Side-chain edits at a nanobody interface with MLP-like protein 328

The site on MLP-like protein 328 (MLP328) from Arabidopsis thaliana posed a mixed chemical problem. A binder had to meet the backbone groups of an exposed strand, cover the nonpolar surface beside a helix, and accommodate acidic and basic side chains that are costly to remove from water.

Target sequence: MATSGTYVTEVPLKGSAEKHYKRWRSENHLFPDAIGHHIQGVTIHDGEWDSHGAIKIWNYTCDGKPEVFKERREIDDENMAVTFRGLEGHVMEQLKVYDVIFQFIQKSPDDIICKITMIWEKQNDDMPEPSNYMKFVKSLAADMDDHVLKA

Starting nanobody (VHH) sequence: AVQLQASGGGFVQPGGSLRLSCAASGFTFSDYAMGWFRQAPGKEREFVSAISWSGDSTYYADSVKGRFTISRDNSKNTVYLQMNSLRAEDTATYYCAADEWITYSIPKEYDYWGQGTQVTVSS

In silico complex, binder last:
Amino acid sequence: MATSGTYVTEVPLKGSAEKHYKRWRSENHLFPDAIGHHIQGVTIHDGEWDSHGAIKIWNYTCDGKPEVFKERREIDDENMAVTFRGLEGHVMEQLKVYDVIFQFIQKSPDDIICKITMIWEKQNDDMPEPSNYMKFVKSLAADMDDHVLKA
Amino acid sequence: AVQLQASGGGFVQPGGSLRLSCAASGFTFSDYAMGWFRQAPGKEREFVSAISWSGDSTYYADSVKGRFTISRDNSKNTVYLQMNSLRAEDTATYYCAADEWITYSIPKEYDYWGQGTQVTVSS
């Protein structure tokens, strides 16, 4: 029987929720320069940088291992949320479902929460839970913070 | 040493109420999500409720939604579970747990677990 679950956390960030959201929604090409120790490249497979339904390929390092990930994104401007739906990649060898939602919520004029929701299902019962990927995406949000606040 | 001390269990009639408490020590409580799980004899441990480190996000199993309320007081290092409209099927040992993030829909190994407190609902 396959095992599935949902992880949820919050990452406190500074500045503007709209600017943080725009970075994740539309400006993934800036990730390698900002957080290159995590993300070495992002390329468009289909669509445009800011398109709902665009397909992008990520080259990243998780736990010291270079990996590739292909996702289709869903954009929800009303809630300032972007969903990355897993299509292919190293993570999809472990998981048959891997969806990550980043939602940016303004708490005060300078304080934001990035709410991260990870929805997952293992390929089979022998596969590990994706806790390492959850730690990874938390660190992406936290480390990107300084690079959105700068002019 | 990390401790999660659950209390507040007992015997109650159907329709009654109980409030569980879980006092935490030995770690930075305000950095952790907290959860309540339960296990009835002969059944697997199941998710009941969880709350984010800030208290802003709460989650409930469908079977308890609307009847149970999770809350936390970071100044007292304590998480609570208010249980109303109790039913016989709520009878179980209730465990509190702490982890870096909320996990629900399946049990997982949280970083820290309490010893549990018994809740028995019977007429």

All structures and binding effects described here were computed and would need experimental confirmation. Residues are numbered sequentially along each chain, not by an antibody scheme.

In the starting model, binder Ile102 and Tyr104 in CDR3 formed backbone hydrogen bonds with target Val8 and Thr6, while binder Trp101 lay between that strand and the helix. In CDR2, binder Ser52, Trp53, Ser54 and Ser57 all hydrogen-bonded to target Glu10. Each trial was built on and compared with the best design so far, termed the working design.

Trial 1 combined Ile102→Tyr and Ile106→Thr in CDR3. Versus the working design, the variant was predicted to bind far worse, and it was discarded. Binder Ile102 had rested against target Val8, whereas binder Ile106 had only grazed target Thr3, Ser4, Gly5 and Trp120. No reliable pose emerged for the variant. An aromatic ring at 102 may have disturbed the strand pairing, but the two edits were not separated.

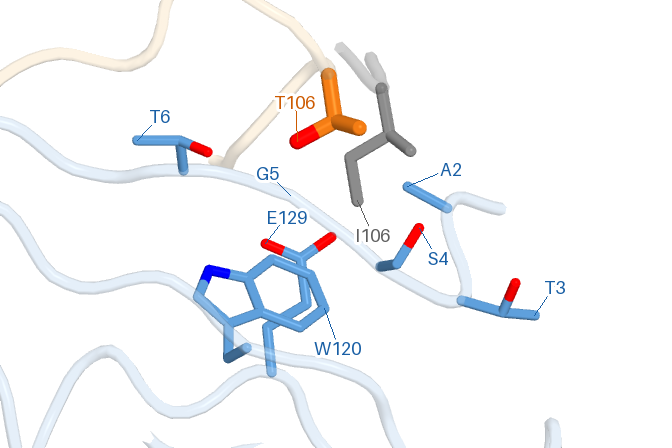
Binder Ile106→Thr, with the old side chain in gray, the new one in orange, and target residues including Ala2, Ser4 and Trp120 in blue. These views use one predicted model apiece and draw its polar contacts as dashes; a bond that most other predictions lack is treated as absent in the text.

Trial 2 paired Asp31→Tyr in CDR1 with Ile106→Thr. Per the model, the pair probably lowered affinity, and neither edit was kept. Binder residue 31 made no lasting contact in either form. Binder Thr106 settled against target Ala2, but binder Trp101 lost its packing with target Lys138, as did binder Lys108 with target Glu129. Because Thr106 allowed a defined pose here, Tyr102 became the likelier cause of the earlier disruption.

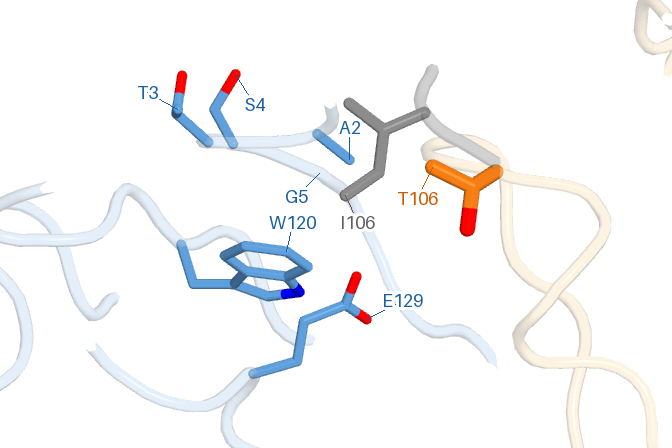
Binder Ile106→Thr beside target Ala2, Gly5, Trp120 and Glu129.

Trial 3 made the single CDR2 edit Trp53→Tyr. Predicted affinity went down, so tryptophan was retained. Binder Trp53 had hydrogen-bonded to the backbone of target Glu10 and covered both that residue and target Pro12. The variant could not be placed with confidence. Tyrosine has a smaller ring system and a differently positioned donor, and it plausibly could not fill both roles.

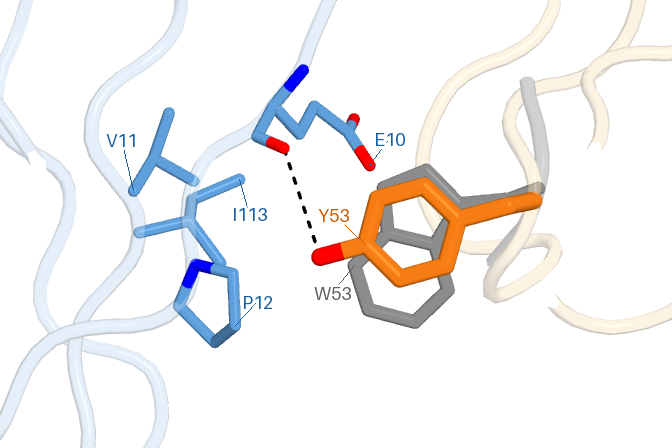
Binder Trp53→Tyr with target Glu10, Val11, Pro12 and Ile113.

Trial 4 introduced Ile106→Ser alone. The variant was predicted to bind slightly better than the working design and replaced it. The glancing contacts of isoleucine gave way to a hydrogen bond with target Glu129, suggesting that a small polar group suited this position. Binder Glu109 also came close to target Glu129, and repulsion between the two may have limited the gain.

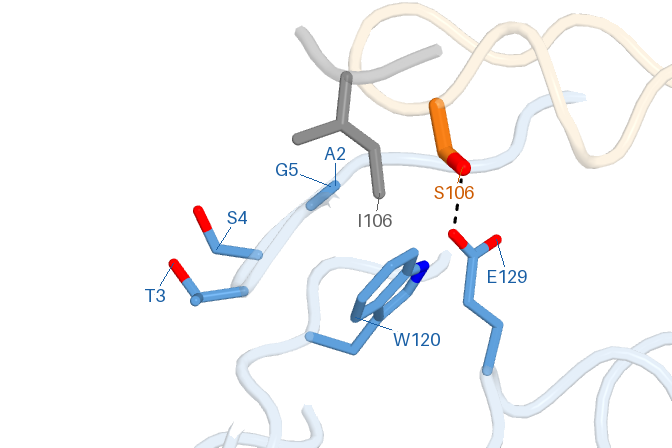
Binder Ile106→Ser near target Ser4, Trp120 and Glu129.

Trial 5 combined Asp31→Glu, Ser57→Thr and Thr103→Arg, one edit in each CDR. According to the model, the set probably left affinity about the same, and it was not adopted. Binder Glu31 found no stable partner, and binder Thr57 preserved the hydrogen bond to target Glu10. Where binder Thr103 had simply leaned on target Tyr7, arginine added hydrogen bonds to target Tyr7 and Ser131 and a salt bridge to target Glu129. The added contacts brought no evident net benefit, perhaps because exposed polar groups give up good interactions with water to form them.

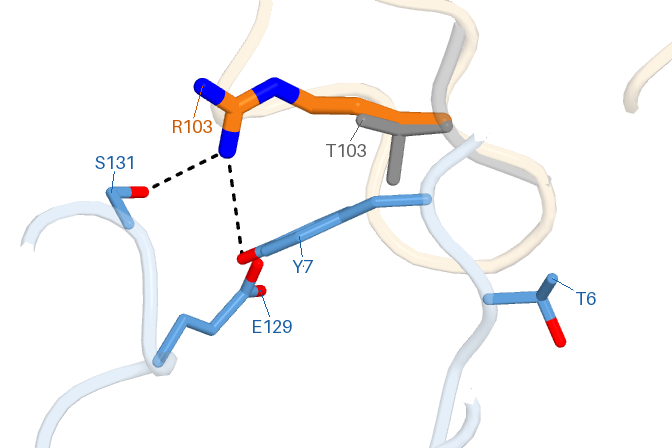
Binder Thr103→Arg with target Thr6, Tyr7, Glu129 and Ser131.

Trial 6 brought together Ser57→Thr, Thr103→Arg and Ser106→Thr. Predicted affinity stayed roughly level, and the working design stood. Binder Thr57 and Arg103 behaved as in trial 5. Binder residue 106 exchanged its hydrogen bond to target Glu129 for packing against target Ala2 and Trp120, and binder Tyr59 lost its hydrogen bond to target Lys115. Gains and losses may have cancelled.

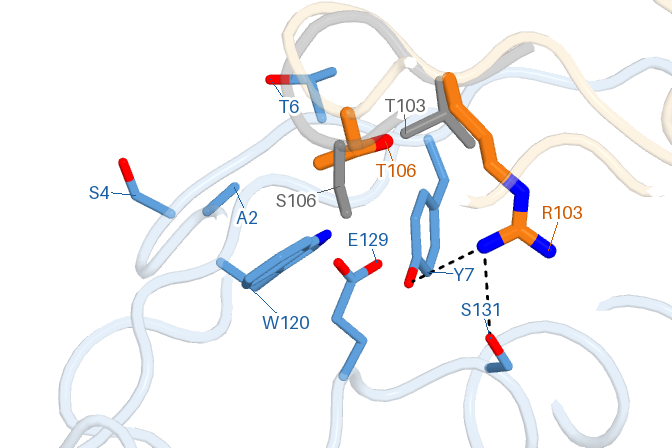
Binder Thr103→Arg and Ser106→Thr among target Ala2, Tyr7, Trp120, Glu129 and Ser131.

Trial 7 paired Ala33→Met in CDR1 with Ser106→Thr. Relative to the working design, the variant was computed to bind worse, and it was dropped. Methionine reached target Thr9, which alanine had not, while binder Thr106 lay against target Ala2, Ser4 and Gly5 instead of bonding to target Glu129. The pose shifted, giving binder Glu100 a salt bridge to target Lys138 but breaking the contacts of binder Ser54 with target Glu10 and binder Tyr59 with target Val8. The added bulk may have pulled CDR2 out of position.

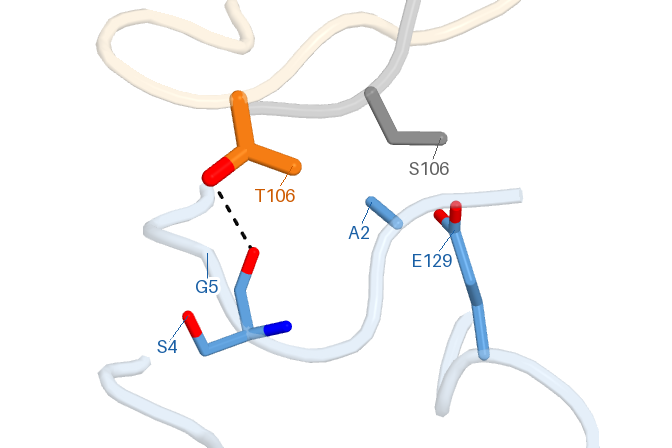
Binder Ser106→Thr with target Ala2, Ser4, Gly5 and Glu129.

Trial 8 made the adjacent edits Thr103→Arg and Tyr104→Leu. Per the model, they probably boosted affinity by a large margin, and both entered the working design. Binder Arg103 again engaged target Tyr7, Ser131 and Glu129. Binder Leu104 kept the backbone hydrogen bond and packing that tyrosine had made with target Thr6. Since the earlier Arg103 variants had shown no gain, the smaller leucine may have fitted the strand better or helped arginine to contribute. Leucine was not tested alone, however, and the contacts did not explain the size of the effect.

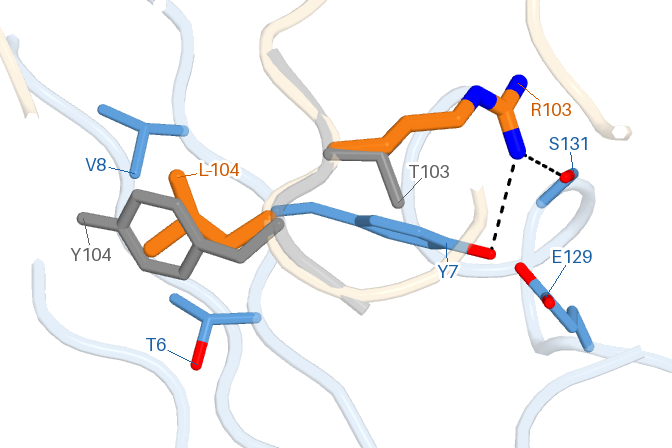
Binder Thr103→Arg and Tyr104→Leu with target Thr6, Tyr7, Val8, Glu129 and Ser131.

Trial 9 comprised Arg103→Leu, Leu104→Tyr and Ser106→Thr. Predicted affinity was essentially unchanged, and the edits were not carried forward. The polar contacts of arginine disappeared and the strand pairing slipped by one residue. Binder Leu103 now paired with target Val8, and binder Tyr104 rested on target Tyr7. Binder Thr106 kept the hydrogen bond to target Glu129 while also touching target Ala2 and Trp120. This alternative register apparently compensated for the loss of both Arg103 and Leu104.

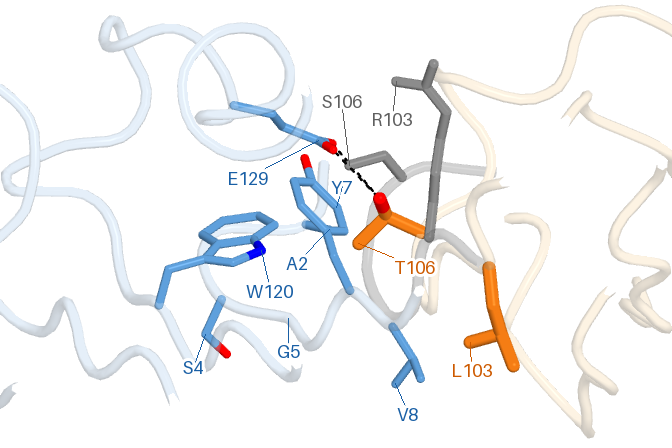
Binder Arg103→Leu and Ser106→Thr near target Tyr7, Val8, Trp120 and Glu129, with the old binder laid onto the new pose.

Trial 10 comprised Arg103→Thr, Leu104→Trp and Ser106→Thr. Against the working design, modelled binding was far worse, and the set was rejected. Binder Trp104 still touched target Thr6 but no longer paired with its backbone, which bonded to binder Thr103 instead. Binder residues 103 and 106 both lost their links to target Glu129, and binder Ile102 stopped packing against target Val8. The indole may have been too large for this stretch of strand, although no edit was isolated.

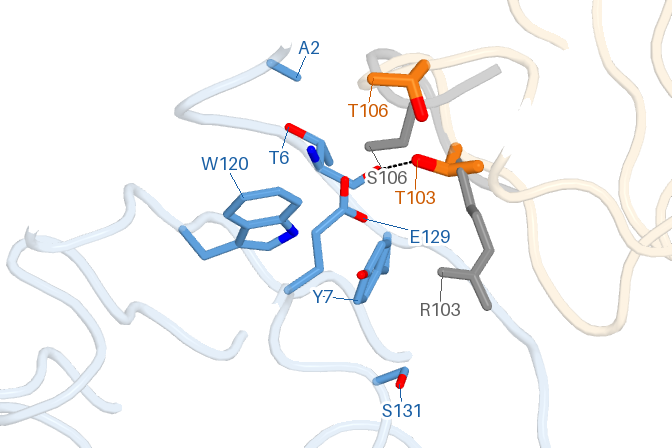
Binder Arg103→Thr and Ser106→Thr with target Ala2, Thr6, Tyr7 and Glu129.

Trial 11 altered CDR2 through Trp53→Asn, Ser54→Lys, Ser57→Asp and Tyr59→Trp. The model indicated that these probably lowered affinity sharply, and none was kept. Binder Asn53 retained the bond to the backbone of target Glu10 without the packing of the indole, and binder Lys54 stretched over target Glu10, Pro12 and Ile113. Binder Asp57 left target Glu10 for a salt bridge with target Lys115, while binder Trp59 lost the bond to that lysine and scarcely reached target Val8. Packing by binder Trp101 and Ile102 also diminished. The new contacts seemingly could not replace those of the original hydroxyls and rings.

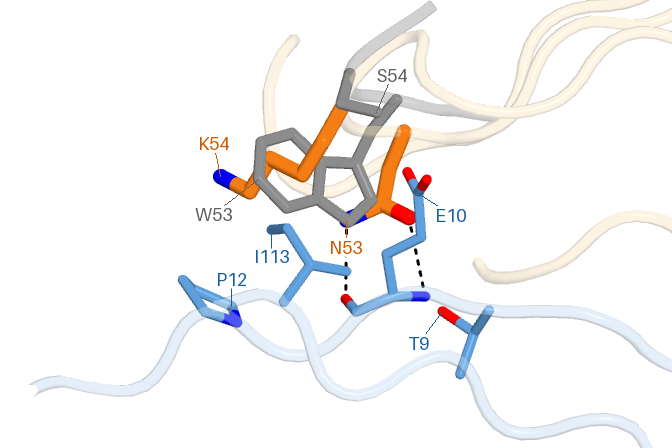
Binder Trp53→Asn and Ser54→Lys with target Thr9, Glu10, Pro12 and Ile113.

Trial 12 combined Ser52→His, Glu100→Gln and Trp101→Glu. Predicted affinity fell steeply, and the working design was retained. No dependable pose was obtained. Binder Glu100 had been peripheral, but binder Ser52 had bonded to target Glu10, and binder Trp101 had spanned target Tyr7, Thr9, Ser131, Met134, Lys135 and Lys138. Glutamate was unlikely to replace that broad surface, even with lysines nearby, and histidine may also have crowded target Glu10.

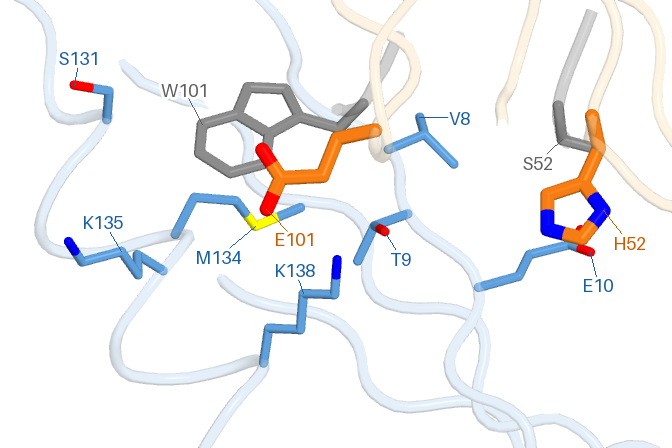
Binder Trp101→Glu and Ser52→His with target Thr9, Glu10, Met134, Lys135 and Lys138.

Trial 13 introduced Asp31→Glu, Ser57→Thr, Ser105→Asn and Lys108→Asp. Versus the working design, the variant was expected to bind slightly better, and all four edits were adopted. Binder Glu31 remained unengaged, and binder Thr57 maintained the bond to target Glu10. Binder Asn105 packed against target Gly5, which serine had only brushed, and binder residue 108 went from no stable contact to a faint one with target Met1. The closer fit at 105 was a possible source of the gain, but credit could not be assigned.

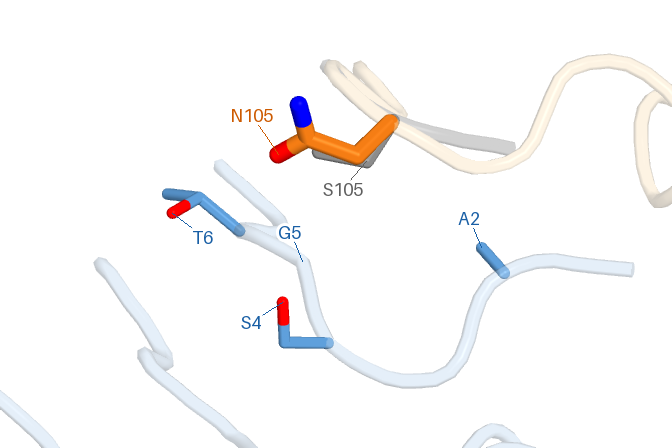
Binder Ser105→Asn with target Ala2, Ser4, Gly5 and Thr6.

Trial 14 paired Ser54→Tyr with Ser106→His. Predicted affinity went down substantially, and both serines were kept. Binder Tyr54 traded the hydrogen bond to target Glu10 for packing over target Glu10, Pro12 and Ile113. Binder His106 left target Glu129 for target Ala2 and the backbone of target Ser4. Despite new contacts elsewhere, binder Trp101 and Ile102 both lost packing, suggesting that the larger rings were accommodated at the expense of the central interface.

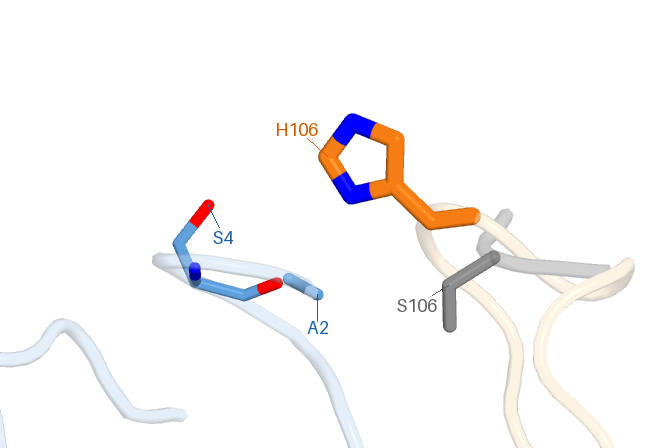
Binder Ser106→His near target Ala2 and Ser4, with the old binder laid onto the new pose.

The best design overall was that of trial 13, which was predicted to bind far better than the start and had a confidently modelled interface. It carried Asp31→Glu, Ser57→Thr, Thr103→Arg, Tyr104→Leu, Ser105→Asn, Ile106→Ser and Lys108→Asp.

Final sequence: AVQLQASGGGFVQPGGSLRLSCAASGFTFSEYAMGWFRQAPGKEREFVSAISWSGDTTYYADSVKGRFTISRDNSKNTVYLQMNSLRAEDTATYYCAADEWIRLNSPDEYDYWGQGTQVTVSS

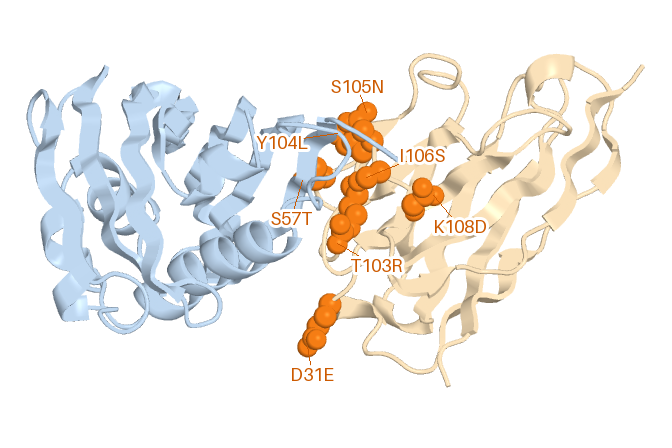
The final complex, with the target in pale blue, the binder in pale orange, and side chains that differ from the start as orange spheres.

Taken together, the predictions favored a CDR3 that paired with the target strand at Thr6 and Val8, with binder Trp101 bridging strand and helix. Aliphatic side chains at binder 102 and 104 suited this pairing when Arg103 reached target Tyr7, Glu129 and Ser131, although a shifted register with binder Leu103 and Tyr104 did about as well. Serine at binder 106 offered a modest advantage beside target Glu129. In CDR2, the predictions favored Trp53 over target Pro12 and small hydroxyl side chains at binder 52, 54 and 57 around target Glu10. They disfavored variants that replaced either of these tryptophans, put tryptophan at binder 104, or added bulk at binder 33, 52, 54 or 102, though most of those edits were tested only in combination. New packing or salt bridges generally did not help when the strand pairing or the hydrogen bonds to target Glu10 were weakened in exchange.